# Designing a minibinder for a MoaF-like protein

The target is a bacterial MoaF-like domain-containing protein, possibly just one domain of it. Its binding site lies mostly on beta strands, where hydrophobic side chains and histidines sit alongside arginines and lysines.

Target sequence: MTEKDRKLILDGKTIDYTYEGGWRFKVLFYNGLAAYQFLGDDGETVSNSNEDIPYNSRIIRDDLYHVVWHEKNIGDLVSLVIDTEKNRIHSAALLDYRGSKPILHFESGDIHDFSDE

Starting binder, a 72-residue helical design: SNNEISYEEQKEMAREILEHGKEFFEEYIEKEEYYELPFESAEEFLEDLIESVEELDEDLAEIMREAFDEMQ

Co-folded model of the target and the binder:
């Protein structure tokens, strides 16, 4: 395993998933960046979004990806494991960690789509 | 204002992420014996996570590295 295997293997991919708590996200990876949409409870209306977020990634094994992205300016770090064999994601996130009310978020969810754009 | 979480608090949160990652590796990734893994241990998985963060934010990676070292 090398550093070049870690890089940008998700460029051109989109993942659509819903956390067990009900929150749905779509994430697009492009040019070493991530963009996400939070689609709220109705699964169609964008409630929040961001783009141009640096990421890197790697294959842990066939059908199992690990991606990390970081919104440095707001202190959000997301580590997402994408399991395309089981159609599950597993998130470990540190949100607003330089702020006054940081949040640790550990949650899993179901993948609806993981495909090329 | 409270745009301040101390360095020690940041390190404790980093430790929580690392502890979660260790348990995830051991209980989810490593338990599936059908697969050849690029990591020989949870520690290698965590070092790889820290290196991934280092490419994105060197200061956060340093905090994570300190927390990681204290786990050992």
């Amino acid at each position: 395993m090398t550093e070049k295997d870690r890089k940008l293997i998700l460029d051109g991919k989109t993942i659509d998933y819903t956390y067990e708590g009900g929150w749905r996200f779509k994430v697009l990876f492009y040019n070493g960046l991530a963009a996400y949409q939070f689609l709220g409870d109705d699964g169609e209306t964008v409630s929040n979004s961001n783009e141009d977020i640096p990421y890197n990634s790697r294959i842990i094994r066939d059908d199992l990806y690990h991606v990390v992205w970081h919104e440095k300016n707001i202190g959000d770090l997301v580590s997402l494991v994408i399991d395309t064999e089981k159609n599950r994601i597993h998130s470990a996130a540190l949100l607003d960690y330089r702020g006054s009310k940081p949040i640790l978020h550990f949650e899993s969810g179901d993948i609806h789509d993981f495909s090329d754009e | 204002s409270n745009n301040e979480i101390s360095y020690e608090e940041q390190k404790e949160m980093a430790r929580e992420i690392l502890e979660h990652g260790k348990e995830f590796f051991e209980e989810y990734i490593e338990k599936e014996e059908y697969y050849e893994l690029p990591f020989e241990s949870a520690e290698e998985f965590l070092e790889d996570l820290i290196e991934s963060v280092e490419e994105l934010d060197e200061d956060l990676a340093e905090i994570m590295r300190e927390a990681f070292d204290e786990m050992q």

Every structure and outcome here is computed, with effects on binding judged from modelled interfaces and never measured.

At the start, the binder's first helix lays Met13, Ile17 and Phe24 against the strands, and its Tyr28 hydrogen bonds to target Asp83 and His90. The second helix sets Leu56 among target Pro54, Tyr55, Val68, Trp69 and His70. Each mutant makes substitutions in the running best binder and is compared with it.

1. M13L, Y28K and P38V together rank far worse than the start. The mutant cannot be placed reliably on the target. Lysine may be a poor stand-in for the ring and hydroxyl of binder Tyr28, but the substitutions also alter side chains that touched target Leu94, Leu104 and Ile60.

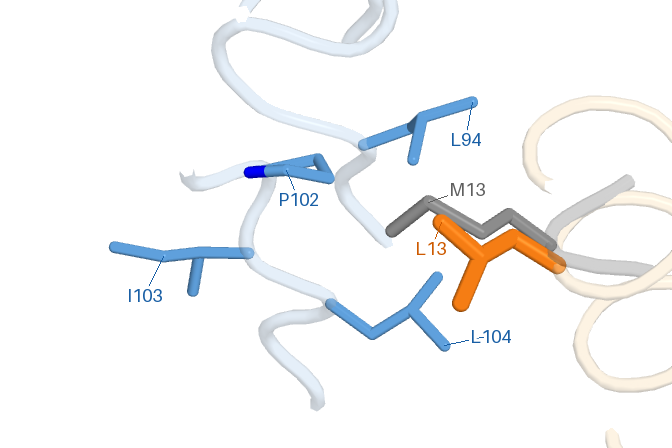
M13L laid onto the earlier pose, with the old side chain in gray, the new in orange, and target Leu94, Pro102, Ile103 and Leu104 in blue. Only one of the repeated predictions is pictured each time, with dashes for its possible hydrogen bonds; some don't hold up in repeat predictions, and the text doesn't count them.

2. With Q10K, F24R and D48R, predicted binding is greatly reduced, and no dependable complex emerges. Binder Asp48 had salt bridges to target Arg6 and Arg58, so reversing its charge probably brings repulsion. F24R also puts a charge where a ring met target Val81 and His90.

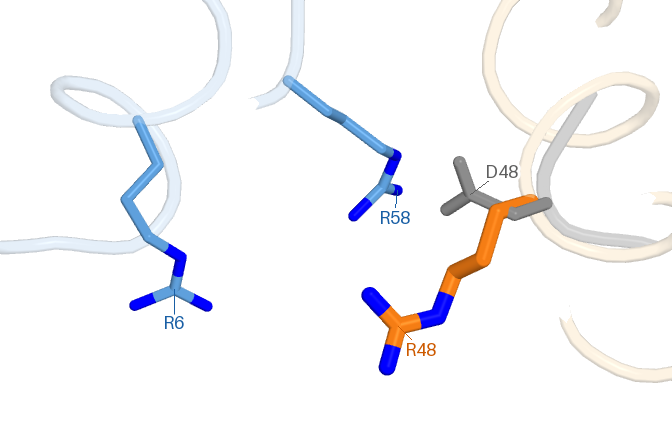
D48R beside target Arg6 and Arg58.

3. Y28H and V53L come out far behind in the prediction, leaving the binder's placement uncertain. Histidine may be too short for tyrosine's hydrogen bonds to target Asp83 and His90, while leucine could crowd target Leu77.

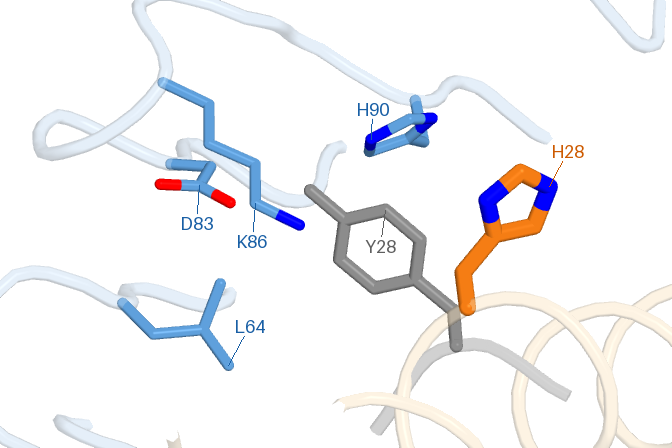
Y28H with target Leu64, Asp83, Lys86 and His90.

4. The mutant with F24Y, Y35D and L56F is far inferior by the score. It enlarges side chains that faced target Val81 and Val68, and charges a loop position with no steady partner. Without a trustworthy model of the complex, the cause stays open.

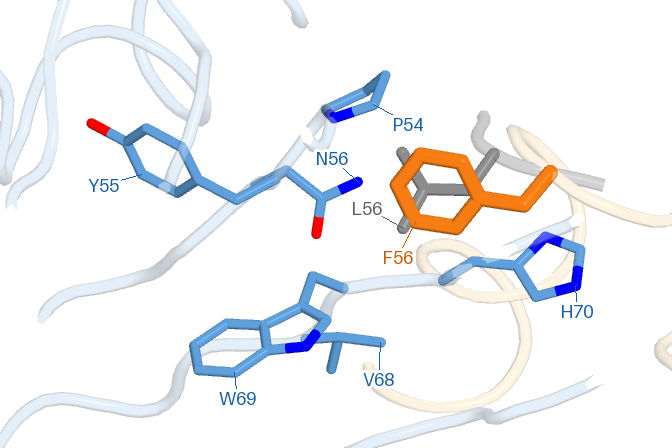
L56F among target Pro54, Val68, Trp69 and His70.

5. Q10M, I17M and L37E improve predicted binding, and all three enter the running best. In the binder's first helix, Met10 rests on target Tyr97, which glutamine only grazed. Binder Met17 keeps target Ala92 and trades Leu94, Leu104 and Phe106 for Leu77. In the binder's loop, Glu37 gains a salt bridge to target Arg61. Flexible nonpolar packing and charge pairing may both help.

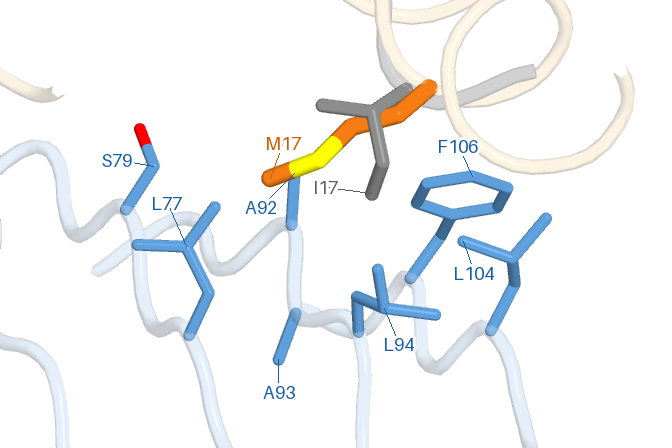
I17M with target Leu77, Ala92, Leu94, Leu104 and Phe106.

6. I29D with L56I ranks far worse and yields no reliable pose. Binder Ile29 lay against target Ile60, a nonpolar neighbor unlikely to suit aspartate. At position 56, isoleucine branches closer to the backbone than leucine and may fit less well.

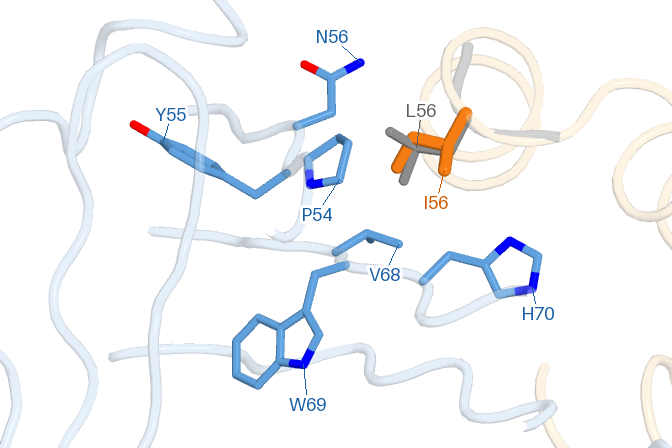
L56I near target Pro54, Val68, Trp69 and His70.

7. E4L and P38E come out ahead in the prediction, and both are carried forward. Binder Glu38 still touches target Ile60, but adds a backbone hydrogen bond to it and a salt bridge to target Arg6. Unlike proline, glutamate offers a backbone NH and a negative charge, which plausibly suit this spot. Binder Leu4 may contribute too, meeting target Gly99 and Ser100 where glutamate met Arg98.

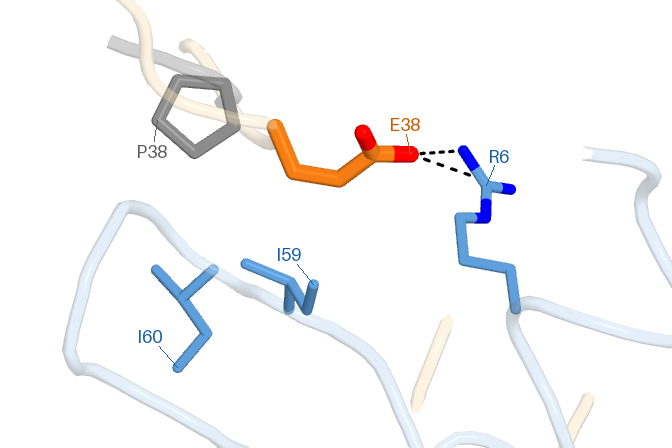
P38E with target Arg6, Ile59 and Ile60.

8. After N3H, Y28R and E55A, predicted binding is sharply reduced. Each substitution removes hydrogen bonding: binder position 3 to target Arg98, 28 to Asp83 and His90, and 55 to Asn56. Binder Ala55 touches target Arg6 but cannot keep the salt bridge to Lys7. These polar losses probably add up.

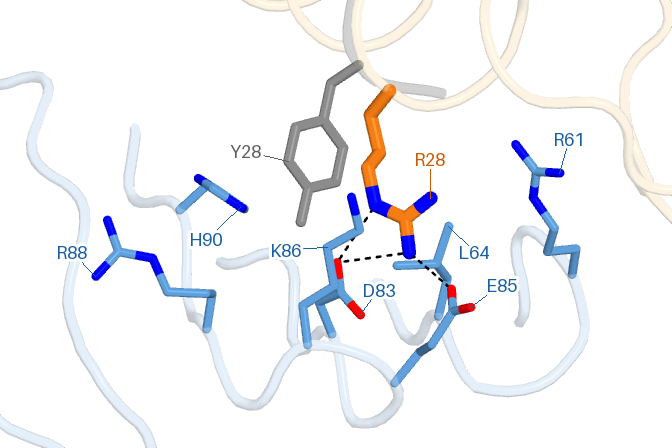
Y28R near target Asp83, Lys86 and His90.

9. E32D, Y34K and E37S leave predicted binding essentially unchanged, so the running best stays. Binder Asp32 keeps a salt bridge to target Arg61 but not Lys86, and binder Lys34 only brushes target Glu85. Binder Ser37 swaps its pairing with target Arg61 for a hydrogen bond to the Ile60 backbone. This loop seems adaptable.

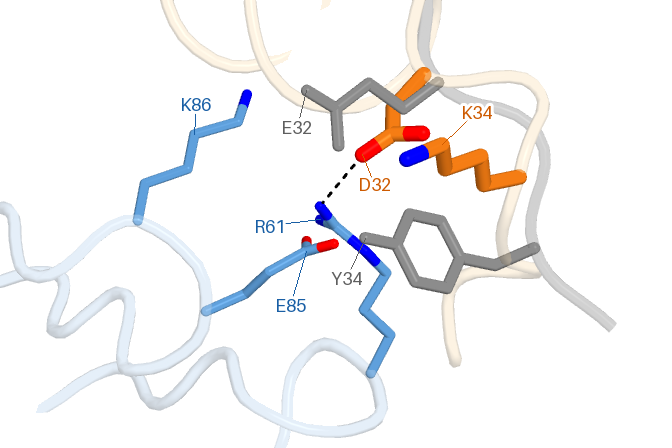
E32D and Y34K with target Arg61, Glu85 and Lys86.

10. Combining M10F, Y28T and L49V gives a mutant that ranks far worse. Binder Phe10 still meets target Tyr97, but the short threonine finds no steady partner in place of target Asp83 and His90. Binder Val49 holds target His66 and loses Val68. Lost reach is a likely explanation.

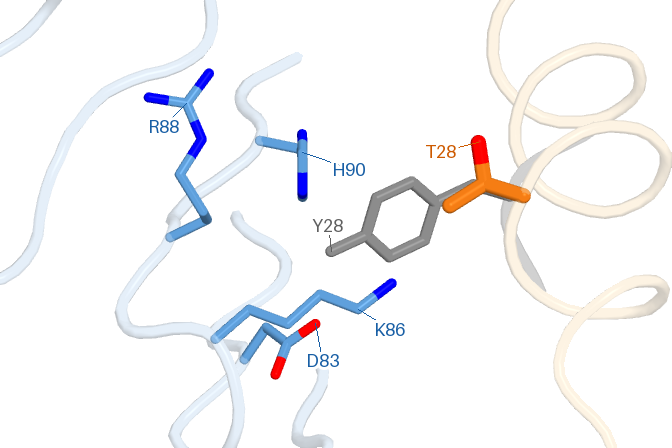
Y28T with target Asp83, Lys86, Arg88 and His90.

11. H20V, F45H and L56S fall far behind in the prediction. Binder Val20 stays on target Phe106, while position 45 moves from target His66 to Arg58 and Ile60. Binder Ser56 hydrogen bonds to target His70 and Lys72, which may not repay the loss of leucine's packing on Pro54, Val68 and Trp69.

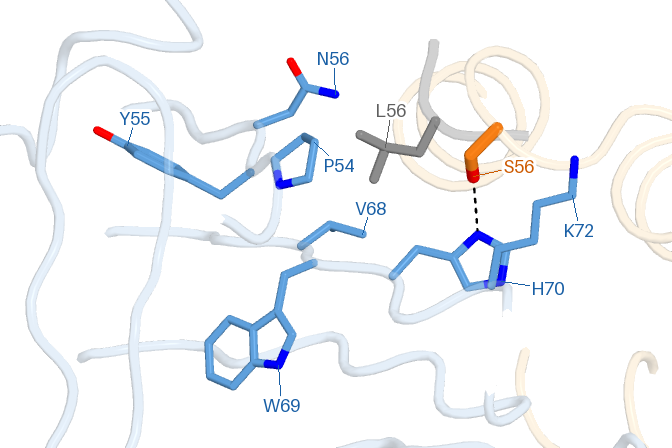
L56S among target Pro54, Val68, Trp69, His70 and Lys72.

12. E37S plus D57V is far inferior by the score, with no credible placement. The original acids paired with target Arg61 and Lys72, respectively. Since mutant 9 tolerates E37S, suspicion falls on valine in the polar loop after the binder's second helix, though it is not tested alone.

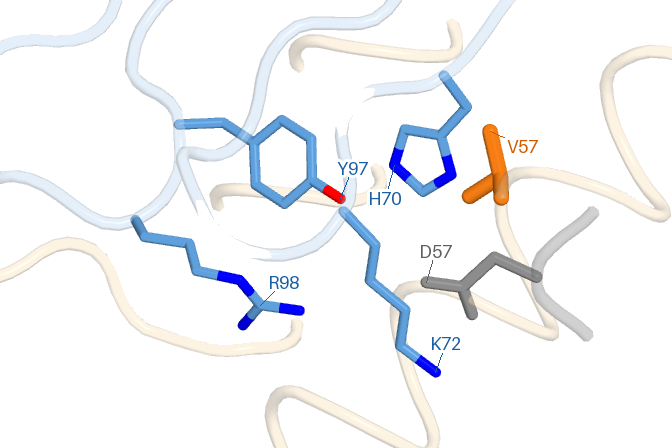
D57V laid onto the earlier pose, beside target His70, Lys72, Tyr97 and Arg98.

13. H20L, L49G and D57N greatly reduce predicted binding. Glycine gives up leucine's contacts with target His66 and Val68 and may loosen the second helix. Binder position 20 shifts from target Phe106 to Leu104, and binder Asn57 exchanges the salt bridge to target Lys72 for a hydrogen bond to Tyr97.

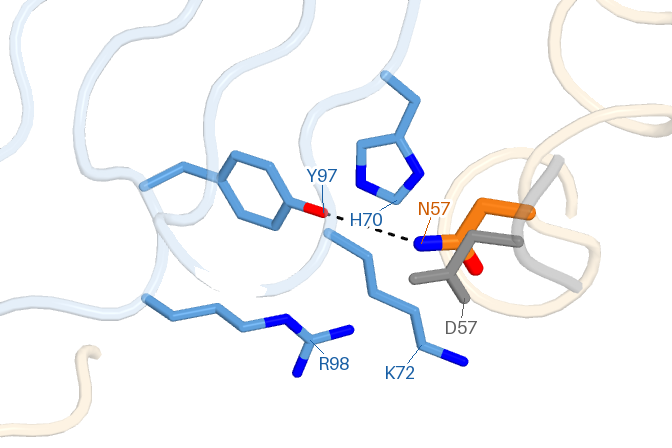
D57N with target His70, Lys72, Tyr97 and Arg98.

14. With L4I, M17A and E38Q, the design ranks far worse. Binder Ala17 no longer reaches target Leu77 and Ala92, and neutral Gln38 keeps its backbone bond to target Ile60 but loses the salt bridge to Arg6. These losses apparently outweigh a new backbone bond from binder Ile4 to target Arg98.

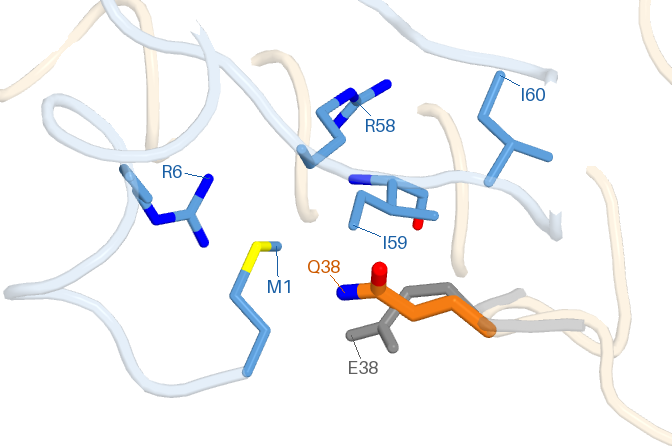
E38Q near target Arg6, Arg58 and Ile60.

15. E32D and L56F come out about level in the prediction and are not kept. Binder Asp32 still pairs with target Arg61, while binder Phe56 retains leucine's partners and adds target Tyr55 and Asn56. A ring can apparently fit here, so L56F need not explain mutant 4.

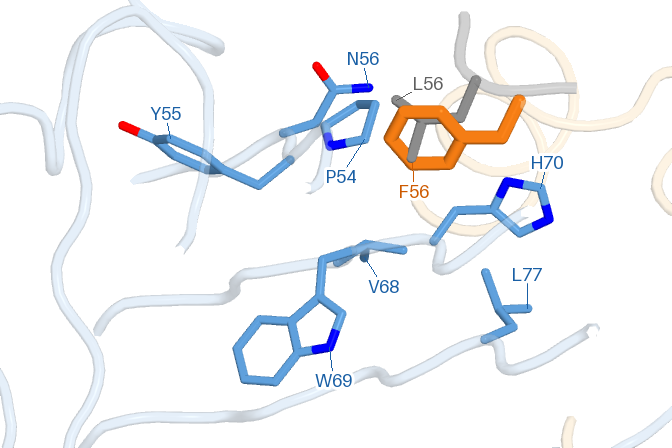
L56F with target Pro54, Tyr55, Asn56, Val68, Trp69 and His70.

16. The E38Q, L56S and L60M mutant is inferior by the score. Glutamine again forfeits the salt bridge to target Arg6, and serine again replaces hydrophobic packing with hydrogen bonds. In the binder's third helix, Met60 keeps target Tyr97 but leaves His70 and Leu77. Any of these could be costly.

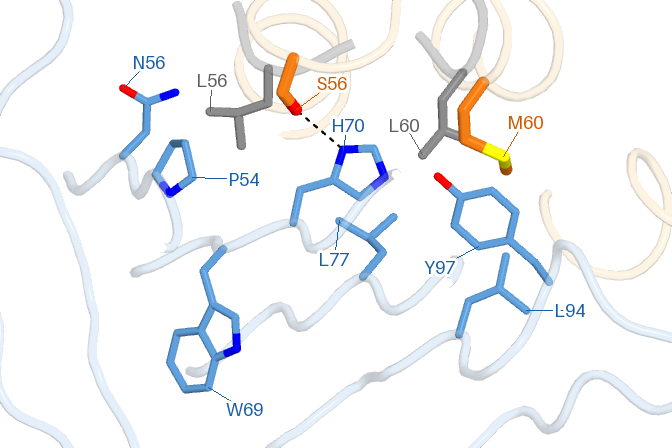
L56S and L60M with target Pro54, Trp69, His70, Leu77 and Tyr97.

17. S52D with D57S ranks about the same, and the running best stands. Binder Asp52 gives up serine's contact with target Val68 but gains salt bridges to Arg6 and Arg58. Binder Ser57 loses the bridge to target Lys72, so gains and losses may cancel.

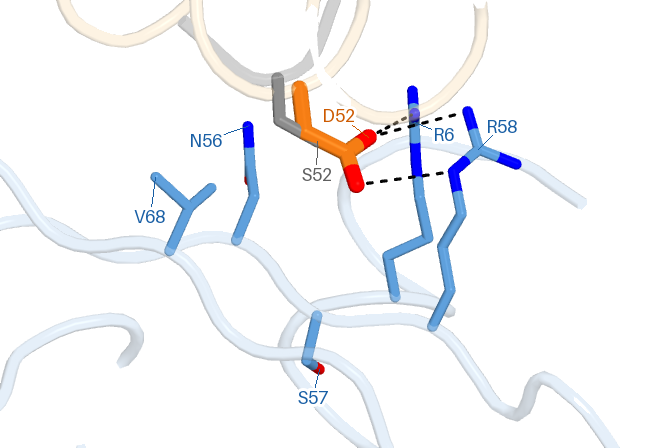
S52D beside target Arg6, Asn56, Arg58 and Val68.

18. For N2G, M17K and L56N, predicted binding is greatly reduced, and the pose is unresolved. Binder Asn2 had hardly any contact. The likelier trouble is a charge where methionine met target Leu77 and Ala92, along with a polar amide where leucine met target Val68.

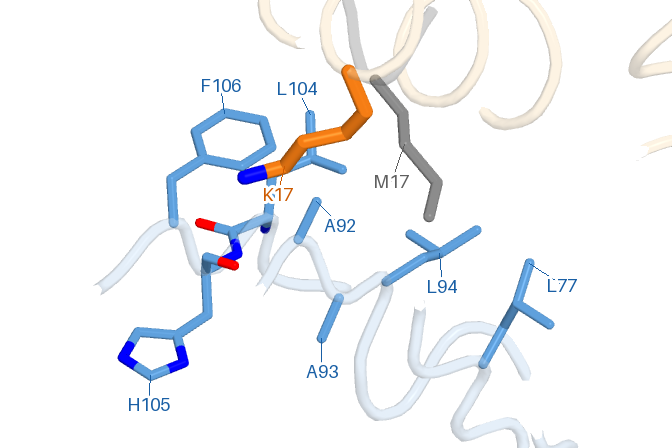
M17K laid onto the earlier pose, near target Leu77, Ala92, Leu94 and Phe106.

19. Y28E and F39W come out far behind in the prediction, and the binder shifts on the target. Its Glu28 loses the hydrogen bonds to target Asp83 and His90, perhaps repelled by the aspartate. Binder Trp39 keeps target Ile60 and also reaches Val81, and its bulk may contribute to the shift.

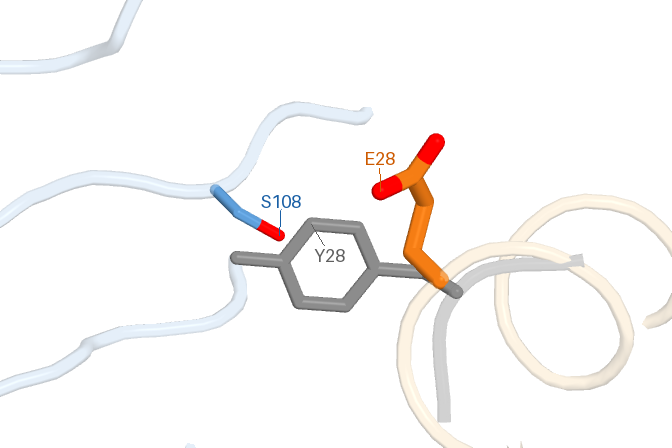
Y28E near target Ser108, with the old binder laid onto the new pose.

The best design overall is mutant 7, which carries E4L, Q10M, I17M, L37E and P38E. It ranks better than the start, and its interface is modelled with confidence.

Final sequence: SNNLISYEEMKEMAREMLEHGKEFFEEYIEKEEYYEEEFESAEEFLEDLIESVEELDEDLAEIMREAFDEMQ

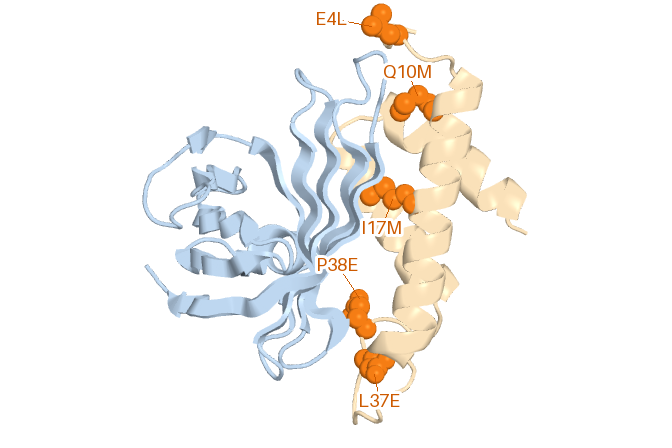
The final complex, with the target pale blue, the binder pale orange and side chains that differ from the start as orange spheres.

The predictions favor a hydrophobic center with acidic residues around it, although every mutant combines substitutions, so individual roles are inferred. The center appears to need a large nonpolar side chain such as methionine at binder position 17, against target Leu77 and Ala92, and leucines at 49 and 56 around target Val68. Phenylalanine can also serve at 56. Binder Phe24 and Ile29 look worth keeping, as does Tyr28 especially: every mutant that replaces this partner of target Asp83 and His90 ranks far worse.

Around that center, the predictions favor binder Met10 and Leu4 along the target's Tyr97 to Ser100 loop, and acids at binder positions 37, 38 and 48, facing target Arg61, Arg6 and Arg58. Binder positions 32, 34, 37 and 57 allow some polar alternatives. The changes to avoid are shrinking the central side chains, making them polar or charged, and pointing positive charge at the target's arginines.